# Side-chain changes in a nanobody against a lipoprotein

Target lipoprotein: MRMLLLTSGLLLLTGCASLPDPDPAQAWIDLGNHQDTALQALEVDDKTSVDKRYFEVQPGAHELTVRYQFAVEPGNIGPDAEPLWRDCRLNVKFKDFNAGQRYQLQAGSIGFRPWAKLYDQRRKVVGQGTPAGCQQS

Starting nanobody (VHH), numbered sequentially along the chain: QVQLVESGGGMVQPGGSLRLSCAASGFDLSEAQDSWVRRAPGKGPEWVSTIDIDEPLTNYADSVKGRFTISRDNAKNTLYLQMNSLKPEDTALYYCAAYHRQIKLTHWGQGTQVTVSS

Here is the predicted structure of the unmutated complex.
């Protein structure tokens, strides 16, 4: 039991980087809630984000830019079974970020089209992503 | 049976134009996300452009923005790609693809070859 706890503790330390504590004078935005390395913070108001794992912004209006990577699955009958990878930026605007509040930004895709949604603490959609260009895969 | 048939490929000099067509049968393109995807020699598939279900919410790869225009004629059940200011790096086999939301399946055509060379 003690060896398993120590091993689990070591694995947690080596496999997980802790996030900083939220500043109560700012708004915090989580990026997805899963092992979603496909979704990254890129910019706040056209300035490069410090950490790719979250946003933290002053109260007020901001534009968030995220990078989202996803695969479009080939059809079972297509000429090739190779998935089409897409790597897209999405811009999400919201006017009313509030200090001490915690938001969540999620992304996904429907077929070829990426989407992003910003949720407040009550899980209400308060912003939607617009495509801002995709890189070639 | 669902079928997508591309046409309009060919050889063209740099700076030239081509218009690709994709005729669909067995389903309505207006009920799918319709895309152009290309494969250059020795490379994997590259997304070019998509036109969405409910009207002209179009999107383009950065490498083709301003030069290519996707459109759809629902009456003819045909997808188009107008390609202007063509470059040698646009040389590829161009595929029509349609994503059907109800069955969550992408249908592909056979491709039409575009060759841009001096």
């Amino acid at each position: 039991m003690r060896m398993l706890l120590l091993t689990s503790g070591l694995l947690l330390l080596t496999g997980c980087a802790s996030l900083p504590d939220p500043d109560p004078a700012q708004a915090w935005i989580d990026l997805g809630n899963h092992q979603d390395t496909a979704l990254q913070a890129l910019e706040v108001d056209d300035k490069t984000s410090v950490d790719k794992r979250y946003f933290e912004v002053q109260p007020g209006a901001h534009e968030l830019t995220v990078r989202y990577q996803f695969a479009v699955e080939p059809g079972n009958i297509g000429p090739d079974a190779e998935p089409l990878w897409r790597d897209c930026r999405l811009n999400v605007k919201f006017k009313d970020f509030n200090a001490g509040q915690r938001y969540q930004l999620q992304a996904g895709s429907i077929g070829f089209r990426p989407w992003a949604k910003l949720y407040d603490q009550r899980r209400k959609v308060v912003g939607q992503g617009t495509p801002a260009g995709c890189q070639q895969s | 049976q669902v079928q997508l048939v591309e046409s309009g490929g060919g050889m063209v000099q740099p700076g030239g134009s081509l218009r690709l067509s994709c005729a669909a049968s067995g389903f309505d393109l207006s009920e799918a996300q319709d895309s152009w995807v290309r494969r250059a020699p020795g490379k994997g598939p590259e997304w070019v452009s998509t036109i969405d279900i409910d009207e002209p919410l179009t999107n383009y790869a950065d490498s083709v923005k301003g030069r290519f225009t996707i459109s759809r004629d629902n009456a003819k059940n045909t997808l188009y790609l107008q390609m202007n200011s063509l470059k040698p790096e646009d040389t590829a086999l161009y595929y029509c693809a349609a994503y059907h939301r109800q069955i969550k399946l992408t249908h592909w055509g056979q491709g039409t070859q575009v060759t841009v060379s001096s």

Every structure and every effect on binding described here is a computed prediction, not a measurement.

## Round 1: Y99S and R101M

Together, Y99S and R101M are expected to reduce affinity. In the binder's CDR3, Tyr99 lies against target Ile110, Gly111 and Phe112, while Arg101 also touches Ile110. Serine probably cannot cover the surface that the aromatic ring does, but the variant has no reliable modelled pose and the two effects cannot be separated. The starting design remains the running best.

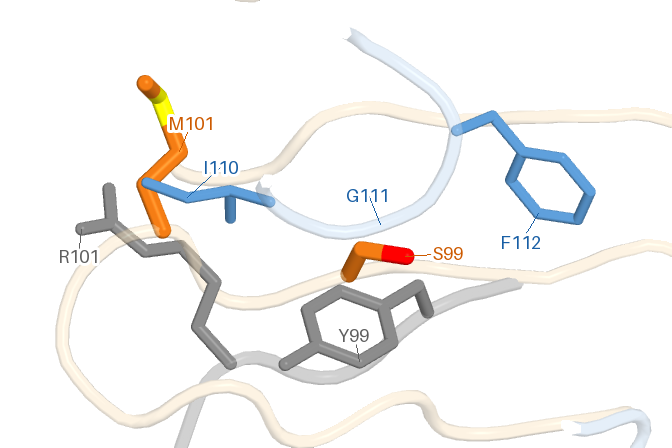
Y99S and R101M beside target Ile110, Gly111 and Phe112, with old side chains in gray, new ones in orange and target residues in blue. Throughout, dashed lines are the polar contacts of just the one model drawn; the description keeps to bonds found in a majority of the models.

## Round 2: S35D and D52N

With S35D and D52N, the nanobody is predicted to bind much more weakly. Ser35 in CDR1 originally touches target Phe112, and Asp52 in CDR2 forms a salt bridge with target Arg113. The new contacts are uncertain, but one change would put a charge beside a nonpolar ring and the other removes half of an ion pair. Either could be costly.

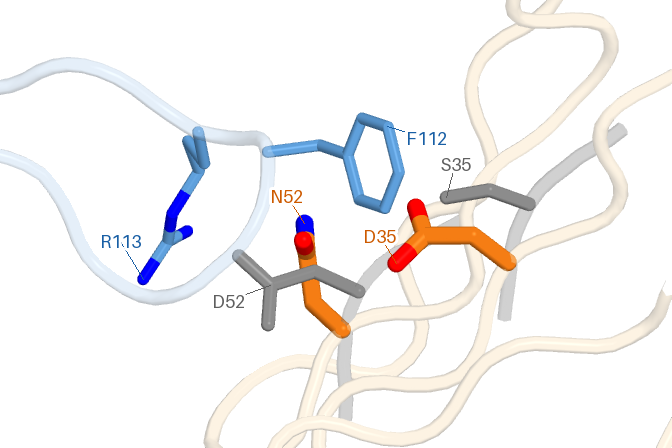
S35D and D52N with target Phe112 and Arg113.

## Round 3: R101E

The predicted effect of R101E is negative. Binder Arg101 rests against target Ile110 and has no salt bridge to lose. Glutamate shortens the side chain and reverses its charge, but the variant cannot be placed with confidence, and the contacts do not explain the decline.

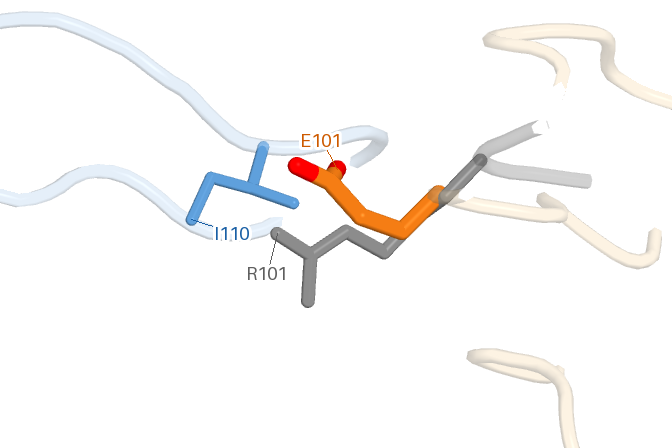
R101E next to target Ile110.

## Round 4: D52S and A97L

Computed binding goes down sharply with D52S and A97L. The first change removes the carboxylate that pairs with target Arg113. The second enlarges Ala97, a CDR3 residue whose methyl group already reaches target Phe112, so leucine may crowd the ring. No dependable pose emerges to show which matters more.

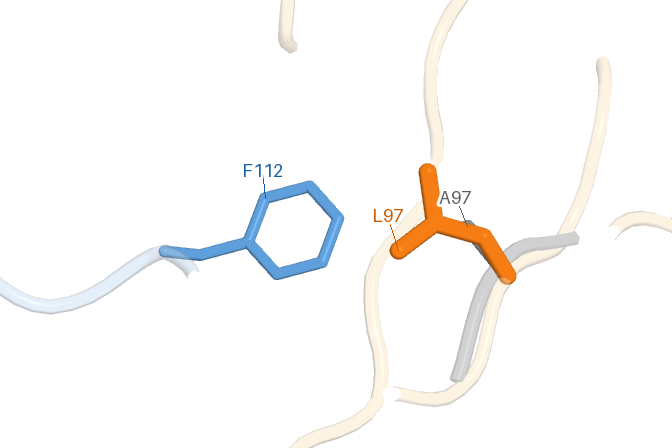
A97L near target Phe112, with the variant laid onto the earlier design's pose.

## Round 5: S35F and L57Q

The variant carrying S35F and L57Q is predicted to bind far worse. Binder Ser35 sits against target Phe112, whereas Leu57 in CDR2 has no lasting contact with the target. Two aromatic rings can associate well, but only where there is room, and a space that fits serine may not admit phenylalanine. This remains an inference, since the pose is unresolved and L57Q may contribute.

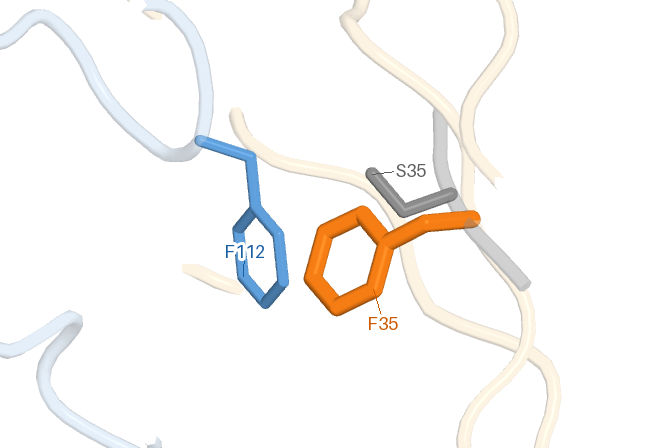
S35F beside target Phe112.

## Round 6: D52S

On its own, D52S is expected to reduce affinity. The variant's contacts are uncertain, but a neutral hydroxyl cannot reproduce the salt bridge between binder Asp52 and target Arg113, which probably accounts for the loss. The decline is smaller than in round 4, suggesting that A97L adds a penalty there.

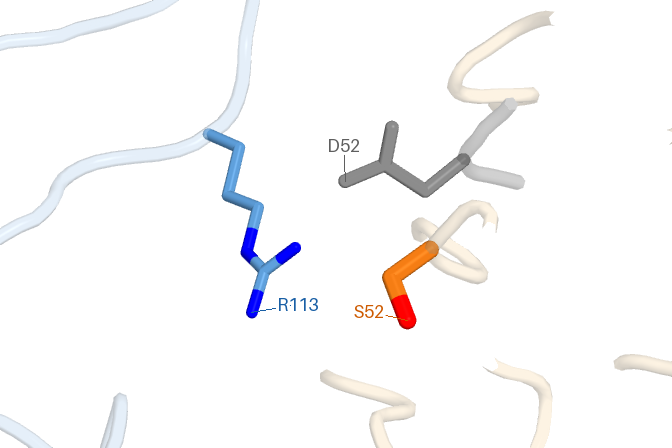
D52S with target Arg113.

## Round 7: S35L

S35L makes computed binding go down. The small binder serine touches target Phe112, while the leucine variant finds no convincing pose. A nonpolar side chain would ordinarily suit an aromatic neighbour, so the result hints that fit matters more than hydrophobicity at this position.

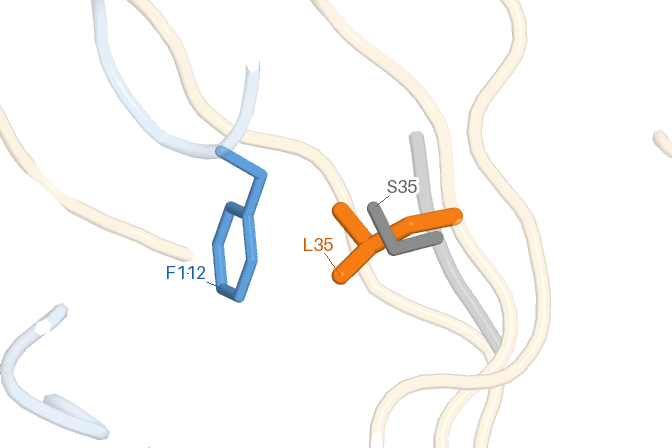
S35L next to target Phe112.

## Round 8: Q33A and T50V

For Q33A with T50V, the predicted effect is strongly negative. Gln33 in CDR1 hydrogen-bonds to the target backbone at Ile110 and Phe112, and Thr50 in CDR2 only grazes Phe112. An alanine side chain cannot make those bonds, while valine keeps threonine's shape without its hydroxyl. The lost backbone bonds are a plausible cause, although neither change is tested alone and the variant's placement is unclear.

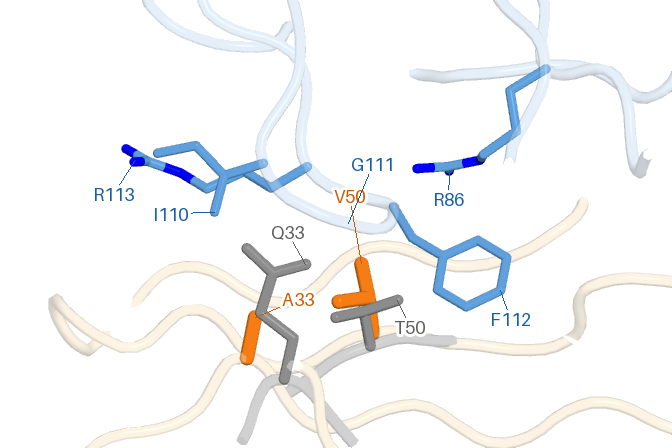
Q33A and T50V among target Arg86, Ile110, Gly111, Phe112 and Arg113.

## Round 9: D28T and L57Y

With D28T and L57Y, the nanobody is predicted to bind much more tightly. Position 28 in CDR1 makes no persistent target contact as either aspartate or threonine. At binder position 57, however, tyrosine reaches target Arg113 and Pro131, where leucine has no stable partner. A broad aromatic face is well suited to lying against both arginine and proline.

Elsewhere, framework Asp62 gains contact with target Cys134, including hydrogen bonds to its backbone, while binder Leu105 loses its touch on target Gly75. The contacts point to Tyr57 as the likelier contributor, but the pair does not isolate it. Both changes are carried forward in the new running best.

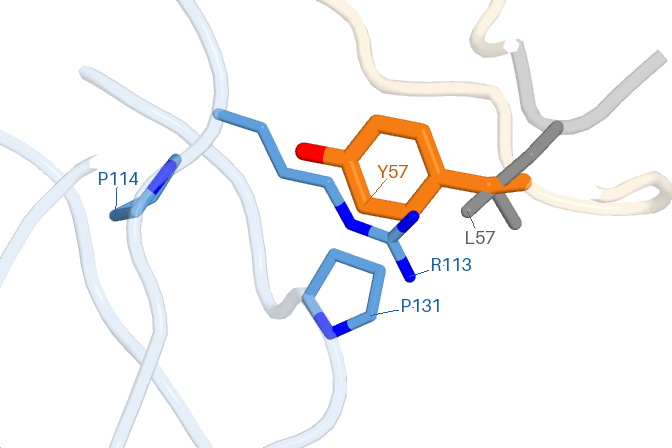
L57Y with target Arg113, Pro114 and Pro131.

## Round 10: Y57E and R101E

Relative to the new running best, Y57E and R101E are expected to reduce affinity. Binder Glu57 gives up the tyrosine's contacts with target Arg113 and Pro131 and forms no lasting salt bridge in exchange. Binder Glu101 still touches target Ile110, as arginine does.

The binder's Glu46 gains a hydrogen bond to target Gln136, but its Gln33 loses packing against target Gly111 and Phe112, and its Asp62 loses a salt bridge with target Arg89. The cost may therefore be spread across the interface.

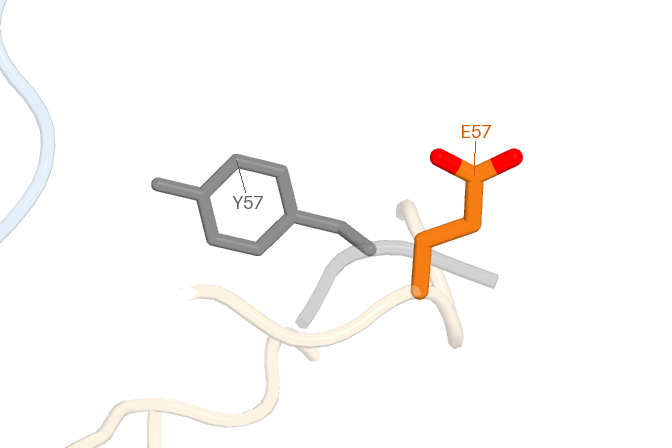
Y57E, with the old binder laid onto the new pose and no target residue close enough to be drawn.

## Round 11: Y57E and Y99F

Computed binding falls steeply when Y57E is paired with Y99F. Binder position 57 again lets go of target Arg113 and Pro131, whereas Phe99 keeps the tyrosine's contacts with target Ile110, Gly111 and Phe112. Binder Asp62 loses part of its hold on target Cys134, and binder Arg101 leaves Ile110.

New hydrogen bonds, from binder Ser63 to target Gln136 and between the backbones of binder Thr106 and target Gly75, do not appear to compensate. The Tyr99 hydroxyl may matter, but this pairing cannot establish that.

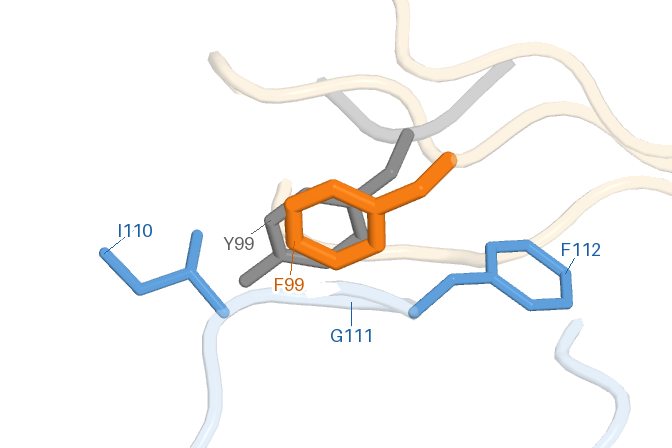
Y99F beside target Ile110, Gly111 and Phe112.

## Round 12: D52A and R101H

D52A and R101H give a variant predicted to bind far more weakly. In the running best, Asp52 pairs with target Arg113 and Arg101 leans on target Ile110. Alanine cannot form the salt bridge, and histidine has less reach than arginine. The new contacts are undetermined, but the result agrees with the single changes at these positions in rounds 3 and 6.

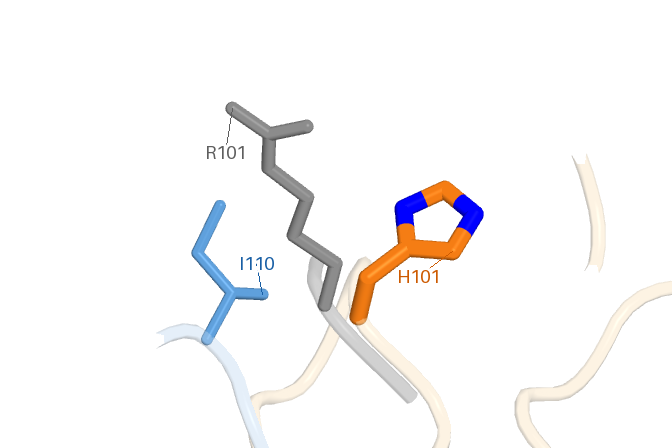
R101H next to target Ile110.

## Round 13: Y99N

Y99N alone has a large negative predicted effect. A short polar amide replaces the binder ring that spans target Ile110, Gly111 and Phe112, and the complex no longer settles into a reliable arrangement. Because nothing else changes, the loss belongs to position 99, probably through the missing nonpolar surface.

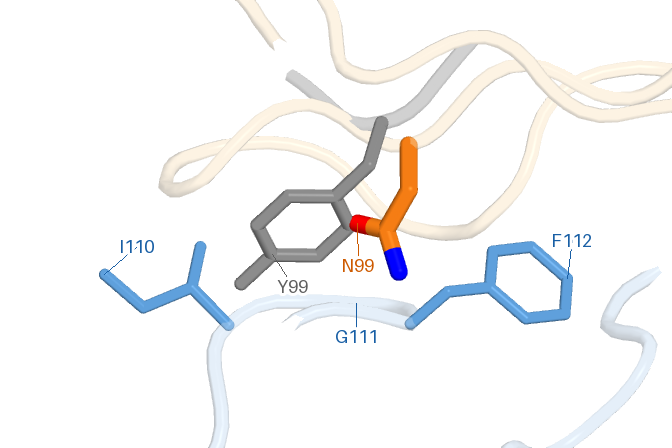
Y99N with target Ile110, Gly111 and Phe112.

## Round 14: Y99L

Y99L is expected to reduce affinity greatly. Binder Leu99 keeps contact with target Ile110 but not with Gly111 or Phe112. The binder's Ala97 and Thr106 also part from Phe112, its Arg39 loses a salt bridge with target Glu82, and its Arg101 comes close to the like charge of target Arg113. Hydrophobicity alone seems insufficient here, and the flat ring may help to seat neighbouring residues as well.

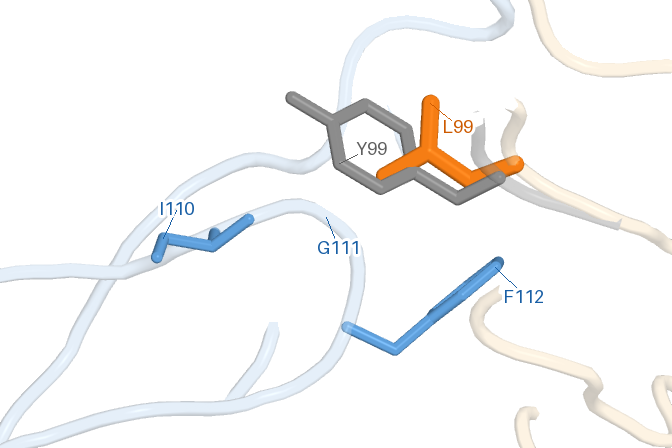
Y99L beside target Ile110, Gly111 and Phe112.

## Round 15: S35D and Y99E

The nanobody with S35D and Y99E is predicted to bind much worse. Binder Ser35 and Tyr99 both border target Phe112, and the tyrosine also covers Ile110 and Gly111. Carboxylates buried there would have to shed water for a largely nonpolar surface. That is a likely penalty, though no trustworthy pose is available to confirm it.

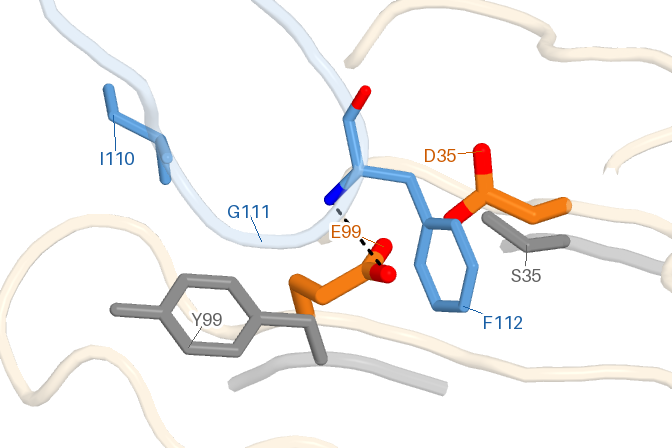
S35D and Y99E with target Ile110, Gly111 and Phe112.

## Round 16: S35M and D54E

S35M and D54E send computed binding far down. In the running best, Ser35 touches target Phe112, and Asp54 in CDR2 joins Asp52 in pairing with target Arg113. Methionine may be too bulky for the first site, while glutamate keeps the charge at the second but may carry it out of position. With the variant's pose in doubt, neither explanation can be singled out.

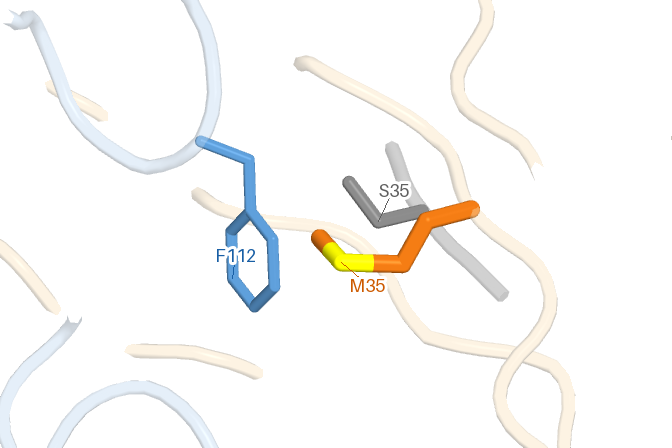
S35M next to target Phe112.

## Round 17: Y57R

The predicted effect of Y57R is strongly negative. Binder Tyr57 lies against target Arg113 and Pro131, whereas the arginine variant has no well-defined placement. Repulsion from Arg113 is possible, but both variants with glutamate here also fare worse. Loss of the aromatic contact is the explanation that fits both charges.

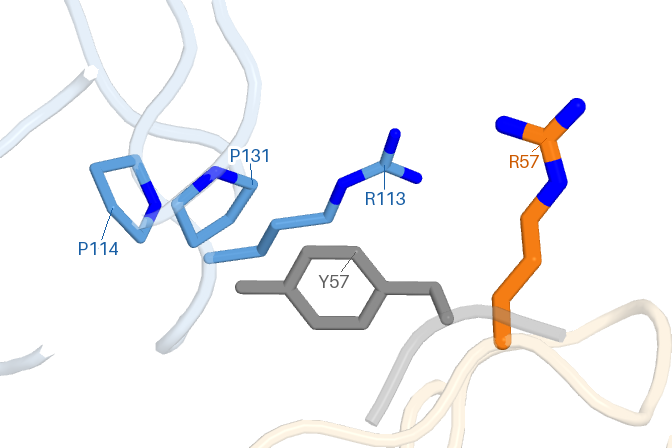
Y57R with target Arg113, Pro114 and Pro131.

## Round 18: T106I

T106I is expected to enhance affinity. Thr106 in CDR3 touches target Phe112, and isoleucine keeps that contact while also reaching target Pro74. Both side chains branch at the beta carbon, but isoleucine is longer and wholly nonpolar, which probably suits the space between these rings. Binder Gln33 loses its packing against Phe112, though its hydrogen bonds to the target backbone remain. The change is kept in the running best.

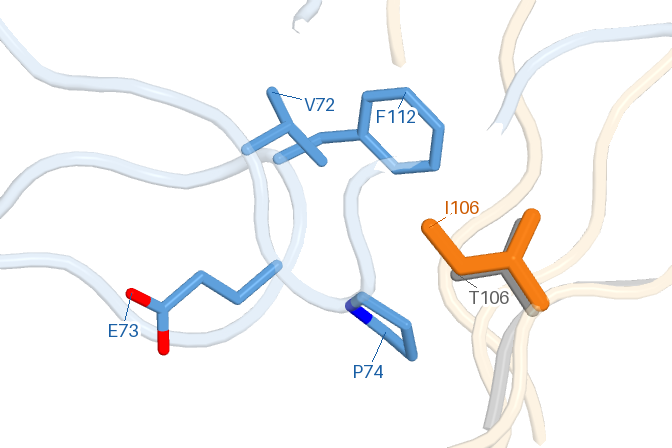
T106I among target Val72, Glu73, Pro74 and Phe112.

## What the target wants from a binder

The best design of the series carries D28T, L57Y and T106I: QVQLVESGGGMVQPGGSLRLSCAASGFTLSEAQDSWVRRAPGKGPEWVSTIDIDEPYTNYADSVKGRFTISRDNAKNTLYLQMNSLKPEDTALYYCAAYHRQIKLIHWGQGTQVTVSS

It is predicted to bind much more tightly than the starting design, with moderate confidence in the modelled interface.

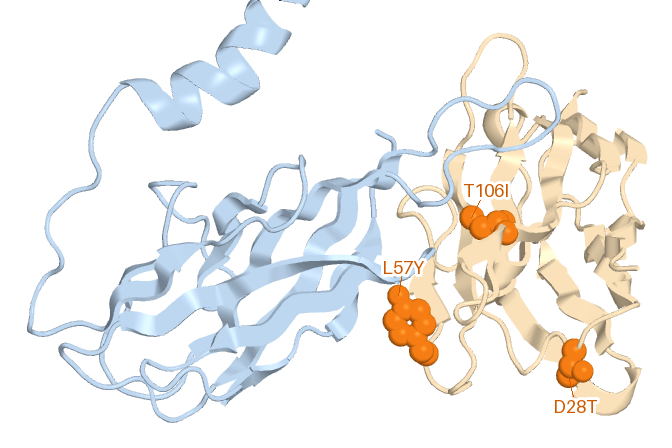
The whole final complex, with the target in pale blue, the binder in pale orange and the side chains that differ from the start as orange spheres.

The predictions favor a close, uncharged enclosure for target Phe112. Binder Ser35, Trp47, Thr50, Ala97, Tyr99, Ile106 and Trp108 all touch it, while Gln33 hydrogen-bonds to the target backbone there. Small side chains appear to suit binder positions 35 and 97, although the evidence for 97 comes from a paired change. Tyrosine is favored at 99, and the larger, nonpolar isoleucine is favored over threonine at 106, where it reaches target Pro74.

Around target Arg113, the predictions favor both negative charge and an aromatic face. Binder Asp52 and Asp54 supply salt bridges, with firmer evidence for Asp52, and Tyr57 lies against the arginine and target Pro131. The framework extends the modelled interface through contacts that no round tests directly: Arg39 pairs with target Glu82, Val37, Pro45 and Trp47 meet target Leu84, and Asp62 engages target Arg89 and Cys134.

The predictions argue against adding bulk or charge at binder position 35, neutralizing Asp52, or exchanging either Tyr57 or Tyr99 for a non-aromatic residue. They also favor keeping Arg101 and, less certainly, Gln33. Added bulk is favored where it reaches further target surface while preserving the fit around Phe112 and the charge pairing with Arg113.